The target was a PKD domain-containing protein, possibly a single domain of it.

Target sequence: MIGASKTQSVNSGLVTPIYTVSISPGFIEVFSDNGSSTSPFANSSVNNGVGPYEYLWTITGSDISIVTSTDSRTRFSASGFNSIYSEVATLTVTDKGNGDAQTSKNITVSFDFESGA

Starting nanobody, numbered sequentially along the chain: QVQLQESGGGSVQAGGSLTLSCAASGYTFSSYYMGWFRQAPGKENEGVAAIRRDGSYTTYADSVKGRFTISRDNAKDTVYLRMNSLKPEDTAIYYCASISRGGSFYDNIAYWGQGTQVTVSS

The two are predicted to dock like this:
């Protein structure tokens, strides 16, 4: 069976461009009174991918929670009292249309809890 | 009545240094978190650095970490951005901003500065 539109040359030194992922904003910093707080969305954008995509958010610590860990965007949440949490979240995107190729990107997430007066 | 006025912008060769200042008036500067944003032509506004009200904690975008330093002097109502090892991609209008409590760096801007141009040539 001959597919003229399927000439992806793997053996000629051609490298399929790795799709890129970006996260907006570049970092998240939440300024809160003591108690519980939720961040704005961290949004992903995928360039040069095929799709569809799968998403997974993970985070380095245990003080900050991921609200929607399998969505293309998530908020973060935390609770604290006169404390600062700073953790690194990683988004891993899997390009299901490109042989399950994965790309990861990091974002720093911080919550700064203090008394309001 | 509230005014944030940036200064210290200009043209510099790649690898050079600049220090931006932002003088505040008309409000209680020491009650606000402060930040620097930048916008290149045709691009979205991006956060660069943020500093706590008392100066005890700072946050940086990954693209500037290790090269830029934010500081503040609450006695002079001024926030600074020391920029070292400048690159052409740092070319932008730089804005200081005051951030209200109960929000986030990007969502709760109380006051914006007027902007100062930084141009980095290769």
């Amino acid at each position: 069976m001959i597919g003229a539109s399927k000439t992806q040359s793997v053996n000629s030194g051609l490298v399929t461009p790795i799709y890129t992922v970006s996260i907006s904003p570049g970092f998240i910093e939440v300024f809160s009174d003591n108690g519980s707080s939720t961040s704005p969305f961290a949004n992903s954008s995928v360039n040069n991918g095929v799709g569809p995509y799968e998403y997974l958010w993970t985070i380095t610590g245990s003080d900050i929670s991921i609200v929607t860990s399998t969505d293309s965007r998530t908020r973060f949440s935390a609770s604290g009292f006169n404390s600062i949490y700073s953790e690194v979240a990683t988004l891993t995107v899997t390009d299901k249309g490109n042989g399950d190729a994965q790309t990861s990107k990091n974002i720093t997430v911080s919550f700064d809890f203090e008394s309001g007066a | 009545q509230v005014q944030l006025q940036e200064s210290g912008g200009g043209s510099v060769q790649a690898g050079g240094s600049l220090t931006l200042s932002c003088a505040a008036s008309g409000y209680t500067f020491s009650s606000y978190y402060m930040g620097w944003f930048r916008q290149a032509p045709g691009k979205e506004n991006e956060g660069v650095a943020a500093i706590r009200r008392d100066g005890s904690y700072t946050t940086y975008a990954d693209s500037v970490k290790g090269r830029f330093t934010i500081s503040r002097d609450n006695a002079k109502d001024t926030v600074y951005l020391r920029m070292n090892s400048l690159k052409p991609e740092d070319t932008a209008i730089y804005y200081c901003a005051s951030i209200s409590r109960g929000g986030s760096f990007y969502d709760n801007i109380a006051y914006w500065g007027q902007g100062t141009q930084v141009t980095v040539s290769s």

All structures and binding outcomes described here were predicted from models of the complex, and none was measured.

The first variant, Y33T/G102Y, was predicted to bind less well than its parent, the starting nanobody. In the parent, Tyr33 of CDR1 lay against the target's Phe31 and Asp112 and hydrogen-bonded to Asp112 and Glu114. Gly102 of CDR3 made a main-chain hydrogen bond with Phe31. The variant shrank one side chain and added a ring at the other position, but it gave no reliable complex, so neither replacement could be blamed individually.

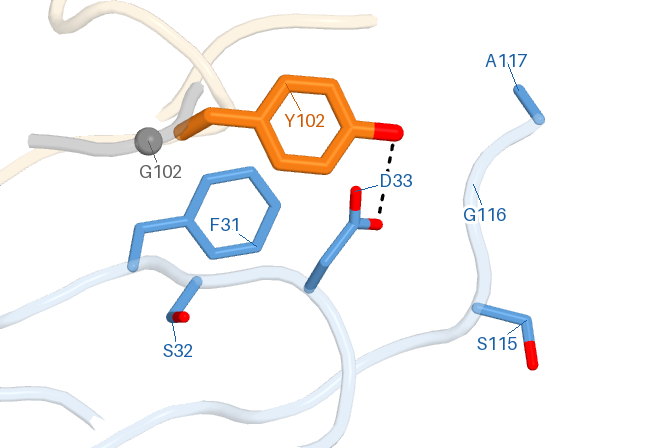
G102Y near target Phe31, Ser32, Asp33 and Gly116, with the old side chain gray, the new one orange and target residues blue. Only one of the repeated predictions is pictured each time, with dashes for its possible hydrogen bonds; the text counts only contacts that most of the models share.

With Y33W/D107Y, predicted binding went down. Tryptophan kept an aromatic ring at binder position 33 but lacked the hydroxyl that tyrosine offered to the target's carboxylates. In CDR3, Asp107 had rested against target Pro40, and tyrosine there removed a charge and added bulk. The model could not place this variant with confidence.

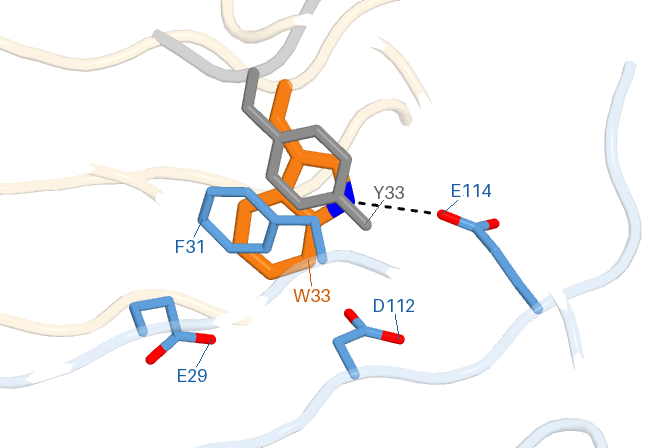
Y33W near target Glu29, Phe31, Asp112 and Glu114.

For the binder carrying R52K/I99R, the modelled association was disfavored relative to the parent. Arg52 of CDR2 had lain against target Ile84 and formed salt bridges with Asp112 and Glu114. Lysine retains the charge but lacks the broad guanidinium group that can span neighboring carboxylates. I99R also put a charge where a CDR3 hydrocarbon side chain had met target Phe31. Either change could have been costly, though no dependable pose emerged to show it.

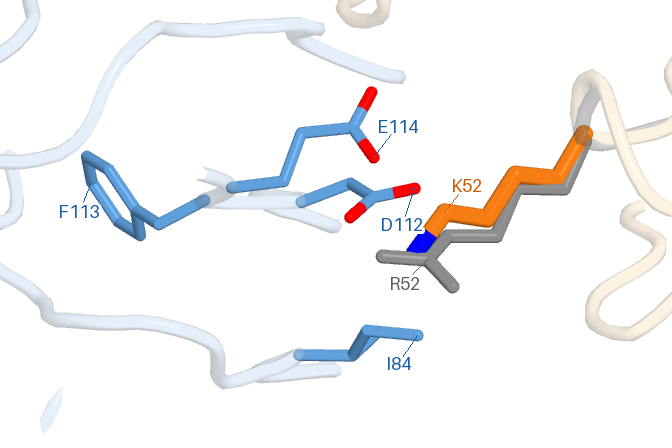
R52K, laid onto the parent's pose, near target Ile84, Asp112 and Glu114.

The predicted verdict on Y57K/T59H/F105Y/D107I was that binding worsened. In the parent's CDR2, Tyr57 contacted target Ile84 and hydrogen-bonded to Ser86 and Ser110, while Thr59 touched Phe27 and hydrogen-bonded to Glu29. In CDR3, Phe105 sat against target Phe27 and Phe31, pairing its backbone with Glu29, and Asp107 touched Pro40. With so much altered and the resulting pose uncertain, the cause could not be located.

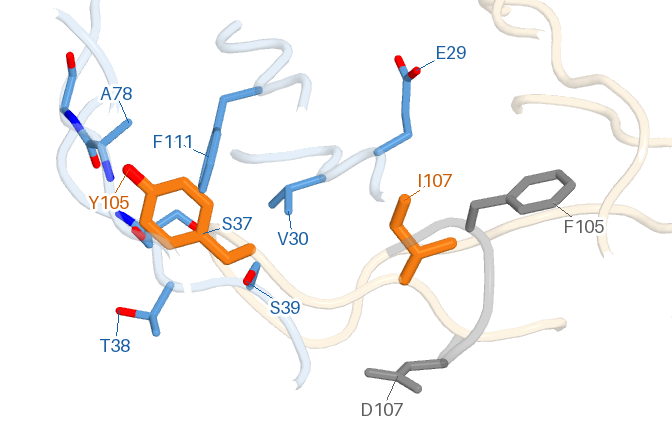
F105Y/D107I, laid onto the parent's pose, with target Glu29, Val30, Ser37, Thr38 and Ser39 among the residues drawn.

Expected binding also fell with Y57W/R101A. Tryptophan placed a larger ring where binder Tyr57 had fitted against the target's Ile84, Ser86 and Ser110. Alanine removed the CDR3 arginine that had formed a salt bridge with target Asp33 and touched Gly116. Crowding or the loss of that arginine might account for the result, but the variant's placement was too uncertain to tell.

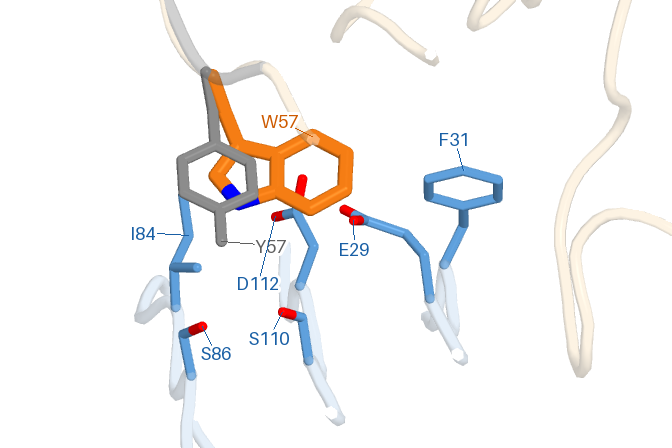
Y57W, laid onto the parent's pose, near target Glu29, Ile84, Ser86 and Ser110.

The association of Y33L/R53Y with the target was computed to be less favorable than the parent's. Arg53 of CDR2 had formed a salt bridge with target Glu114, which also accepted a hydrogen bond from binder Tyr33. Leucine cannot donate that bond, and tyrosine cannot supply the charge. No trustworthy complex was obtained, perhaps because this acidic patch had lost too much of its complement.

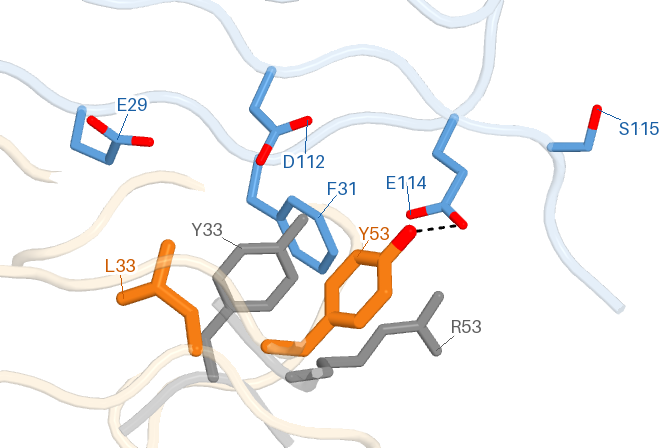
Y33L/R53Y near target Phe31, Asp112 and Glu114.

For R52K/G102F, the prediction was again weaker binding, without a well-defined pose. Lysine once more replaced the arginine that bridged target Asp112 and Glu114, while phenylalanine replaced the glycine whose backbone bonded to Phe31. The recurrence of R52K cast suspicion on it, although it had been accompanied by another replacement each time.

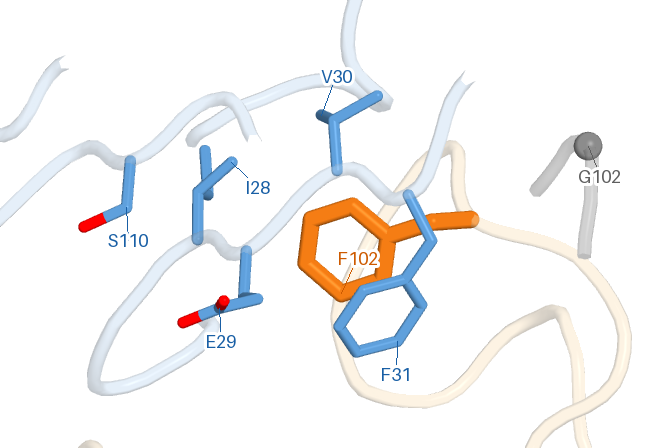
G102F, laid onto the parent's pose, near target Glu29, Val30 and Phe31.

With Y57F/T59N/G102Y/S104N, predicted binding went up. Binder Phe57 gave up the tyrosine's hydrogen bonds but settled against target Glu29, Ile84, Ser86 and Ser110. Asn59 kept the threonine's contacts with Phe27 and Glu29 and added hydrogen bonds to Ser110 and the backbone of Ile28, as suits an amide that can both donate and accept. Tyr102 exchanged the glycine's main-chain bond to Phe31 for packing against Ser32 and Asp33 and a hydrogen bond to the Gly116 backbone. Asn104 touched Pro40, whereas serine had also reached Val30.

Elsewhere, the binder's Ala61, Arg101 and Asp107 lost their contacts with target Phe27, Gly116 and Pro40, respectively. The new interactions presumably outweighed these losses, though no single replacement could be credited. G102Y, also present in the first variant, was evidently acceptable in this company. All four replacements were carried forward in the new parent.

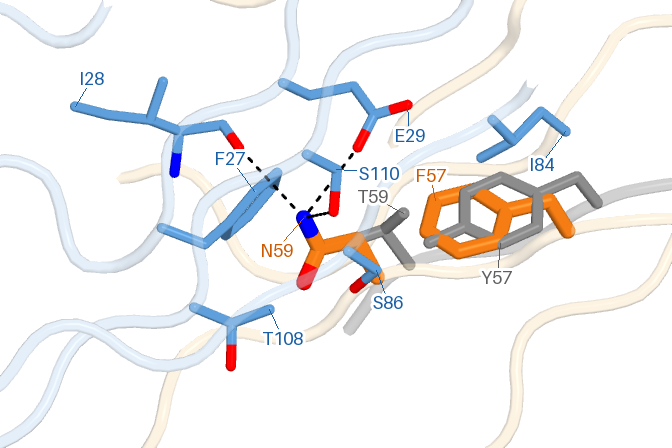
Y57F/T59N near target Phe27, Ile28, Glu29, Ile84, Ser86 and Ser110.

For the binder carrying Y33S/A50Y/R53K/I99Y, the modelled association was disfavored relative to this parent. Tyr33, which now hydrogen-bonded to target Glu29 and Asp112 and lay against both and Phe31, became a serine that only grazed Phe31. In CDR2, Tyr50 kept the alanine's contact with Phe27 and also reached Glu29. Lys53 preserved the salt bridge to Glu114, and Tyr99 still met Phe31.

The binder shifted, however. Its Arg52 lost the salt bridge to Glu114, Phe57 left Glu29, and Asn59 lost its bond to the Ile28 backbone. The larger rings may have displaced it, a reminder that replacements can keep their local contacts while disturbing others.

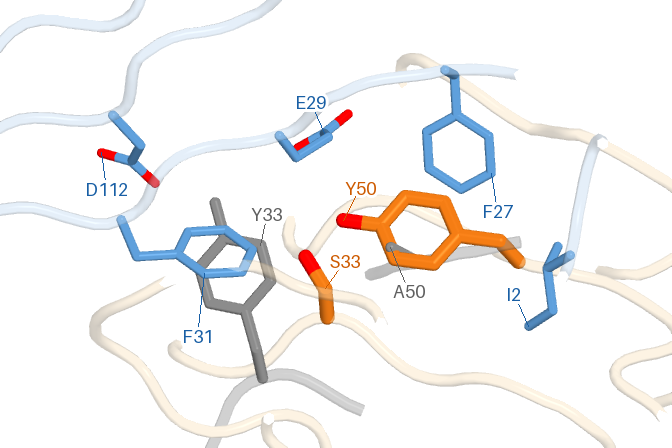
Y33S/A50Y near target Phe27, Glu29, Phe31 and Asp112.

The predicted verdict on Y33T/Y106G was much weaker binding, with no credible pose. Threonine shortened the side chain that had reached target Glu29, Phe31 and Asp112. In CDR3, Tyr106 had covered target Pro25 and Phe27 and hydrogen-bonded to the Phe27 backbone. Glycine removed that ring entirely and probably loosened the loop as well.

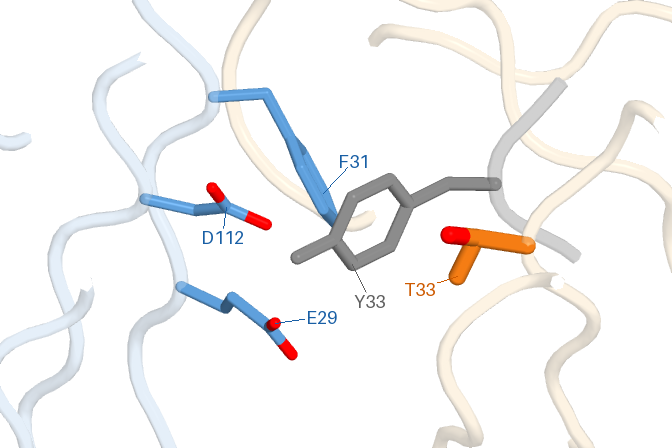
Y33T near target Glu29, Phe31 and Asp112.

Expected binding dropped sharply with R53S/G103L, and the complex could not be modelled reliably. Serine could not maintain the salt bridge from binder Arg53 to target Glu114. Gly103 of CDR3 had hydrogen-bonded backbone to backbone with target Phe31, a close approach that a leucine side chain might obstruct.

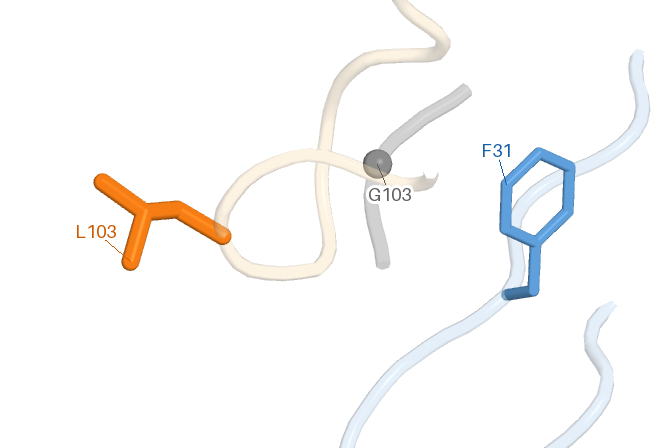
G103L, laid onto the parent's pose, beside target Phe31.

For the binder carrying Y33T/S100E, the modelled association was strongly favored over the parent. Thr33 kept a contact with target Phe31 but gave up the tyrosine's interactions with Glu29 and Asp112. Glu100 in CDR3, like the serine before it, hardly touched Phe31. Binder Arg101 regained its contact with Gly116, while Asn59 lost its bond to the Ile28 backbone.

These contacts did not explain so large a gain. The result did show that Tyr33 was dispensable in this setting, and it suggested that Y106G had been the liability in Y33T/Y106G, unless Glu100 was compensating for the threonine. Both replacements were kept, and this variant became the parent.

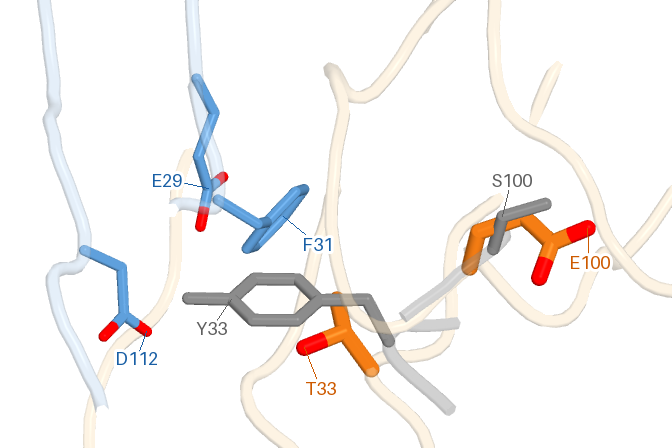
Y33T/S100E near target Glu29, Phe31 and Asp112.

The prediction for F57G/Y106R was far poorer binding than that of the new parent. Glycine stripped away the binder ring lying across target Glu29, Ile84, Ser86 and Ser110. Arginine put a flexible, charged chain where Tyr106 had covered Pro25 and Phe27. No convincing pose remained, plausibly because aromatic packing had been removed from both CDR2 and CDR3.

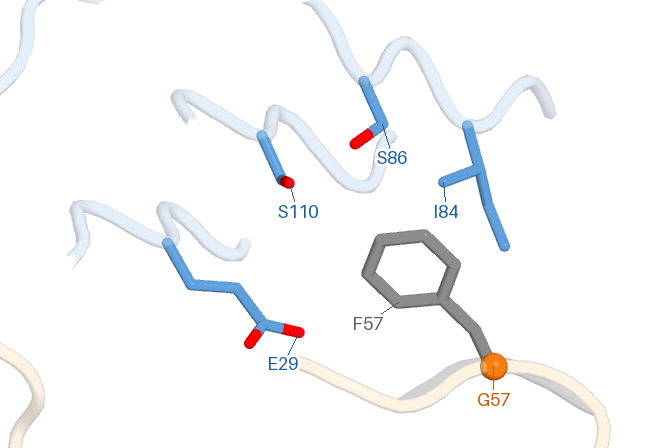
F57G, laid onto the parent's pose, near target Glu29, Ile84, Ser86 and Ser110.

With R52D/Y102W, computed binding went down steeply and the pose became uncertain. Aspartate reversed the binder's charge opposite target Asp112 and Glu114, so repulsion would be expected in place of salt bridges. Tryptophan also removed the hydroxyl of Tyr102, a residue that in this parent hydrogen-bonded to the backbone of target Glu114 and Gly116 while resting on Ser32 and Asp33.

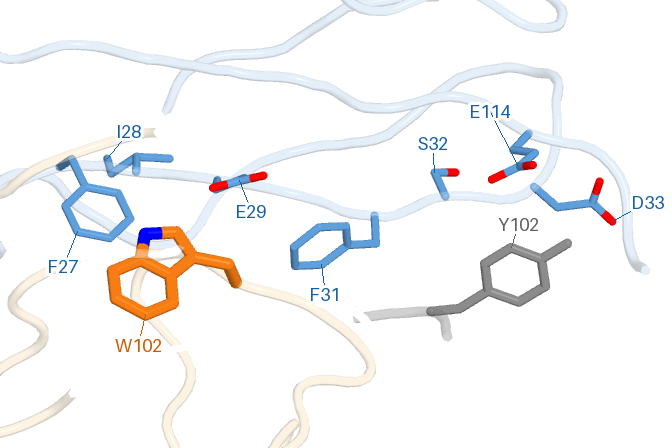
Y102W, laid onto the parent's pose, with target Phe31, Ser32, Asp33 and Glu114 among the residues drawn.

The association of R53E/I99L/R101S/N104M with the target was predicted to be heavily disfavored. Glu53 brought a negative charge to the position that had paired with target Glu114. The other replacements reshaped the binder's contact with Phe31, shortened the arginine that had touched Gly116 and bonded to the Ser115 backbone, and removed an amide then lying against Val30 and Pro40. Charge reversal was a likely contributor, but there was no firm pose from which to judge.

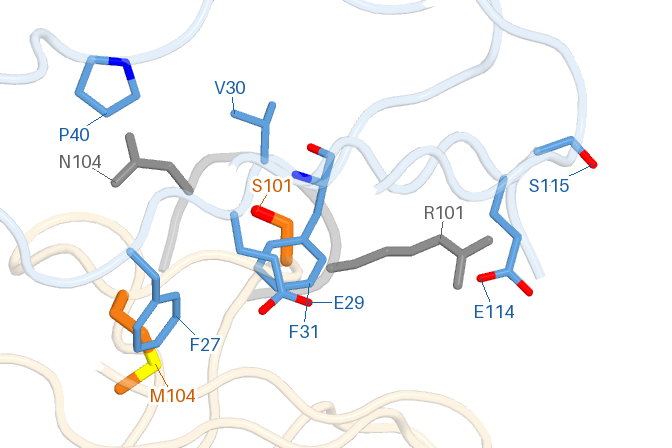
R101S/N104M, laid onto the parent's pose, near target Val30, Pro40, Glu114 and Ser115.

The computed verdict on G103D/Y106D was a large loss of binding. One aspartate replaced the glycine that approached the backbone of target Phe31, and the other replaced the ring over Pro25 and Phe27. Carboxylates are costly to bury and poorly suited to a nonpolar patch on an acidic surface, which may explain why the model found no secure placement.

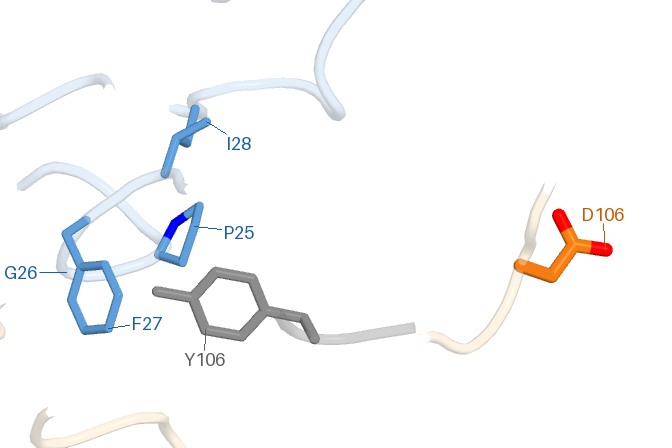
Y106D, laid onto the parent's pose, near target Pro25, Gly26, Phe27 and Ile28.

Predicted binding fell a long way with N59T/R101K/Y102G/Y106L, which also lacked a reliable pose. Binder positions 59 and 102 reverted to their starting residues, giving up the amide that reached target Ser110 and the ring against Ser32 and Asp33. Lysine replaced the arginine beside Ser115 and Gly116. Leucine at 106 remained hydrophobic, but its side chain could not hydrogen-bond to the target's Phe27 backbone. The individual costs could not be separated.

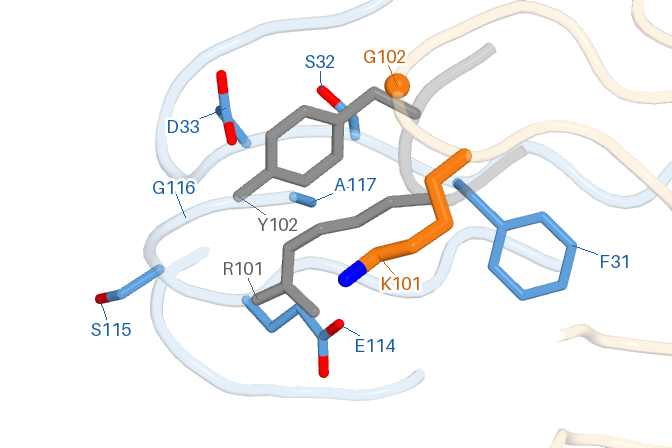
R101K/Y102G near target Ser32, Asp33, Glu114, Ser115 and Gly116.

For the binder carrying N59G/I99A, the modelled association was much less favorable than the parent's. Asn59 had touched target Phe27 and hydrogen-bonded to Glu29 and Ser110, and Ile99 had leaned on Phe31. Both replacements trimmed side chains facing the same target strand and its adjoining loop. They probably left gaps, although the pose was too doubtful to confirm this.

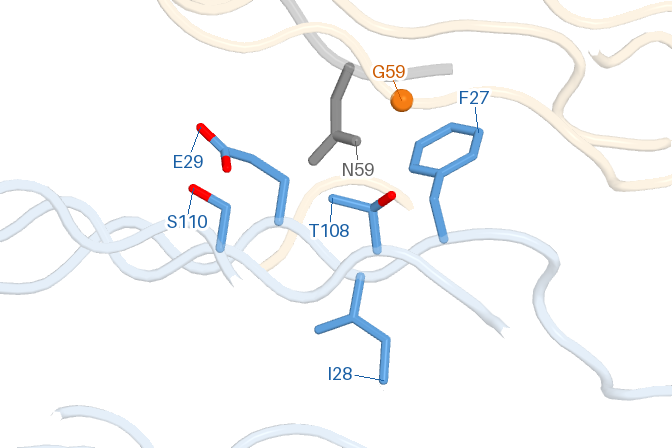
N59G near target Phe27, Glu29 and Ser110.

The prediction for F57S/Y102G was greatly weakened binding, with no dependable complex. Serine was too small to cover target Ile84 and its neighbors as Phe57 had. Glycine removed the tyrosine's packing on Ser32 and Asp33 and its reach to the Glu114 and Gly116 backbone. Glycine had served at position 102 in the starting nanobody, but alongside an aromatic residue at 57.

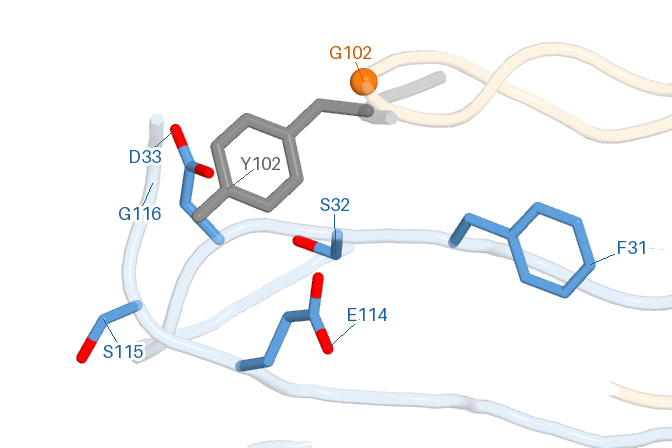
Y102G near target Ser32, Asp33, Glu114 and Gly116.

The best design overall was therefore the Y33T/S100E variant, which differed from the start by Y33T/Y57F/T59N/S100E/G102Y/S104N. It was predicted to bind far better than the starting nanobody, through a confidently modelled interface.

Final sequence: QVQLQESGGGSVQAGGSLTLSCAASGYTFSSYTMGWFRQAPGKENEGVAAIRRDGSFTNYADSVKGRFTISRDNAKDTVYLRMNSLKPEDTAIYYCASIERYGNFYDNIAYWGQGTQVTVSS

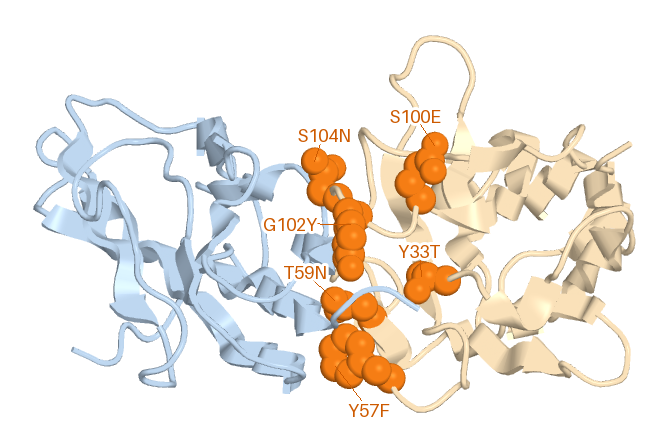
The final complex, with the target pale blue, the binder pale orange and the side chains that differ from the start as orange spheres.

Taken together, the predictions favored a binder that paired its CDR3 backbone with the target strand from Glu29 to Phe31, using Gly103 and Phe105, and covered the nonpolar groups nearby. The binder's Phe105 and Tyr106 lay on target Phe27, with Tyr106 extending to Pro25, while Ile99 and the small Thr33 met Phe31. Binder Phe57 covered target Ile84 and the neighboring serines.

Polar contacts surrounded this packing. The predictions favored arginines at binder positions 52 and 53 opposite the target's acidic Asp112 and Glu114, an amide at 59 for Glu29 and Ser110, and Arg101 and Tyr102 for the backbone from Glu114 to Gly116. The framework contributed a salt bridge from Asp62 to target Lys105 and a hydrogen bond from Lys65 to target Thr108. Glu100 belonged to the best combination without an evident role at the interface.

The predictions disfavored variants that removed the positive charge at binder position 52 or 53, gave position 103 a side chain, or lost the aromatic ring at 57 or 106. Because replacements were always made in groups, these preferences remained inferences, and context mattered: Y33T and G102Y lowered predicted binding when made together in the starting nanobody, yet both belonged to the best design.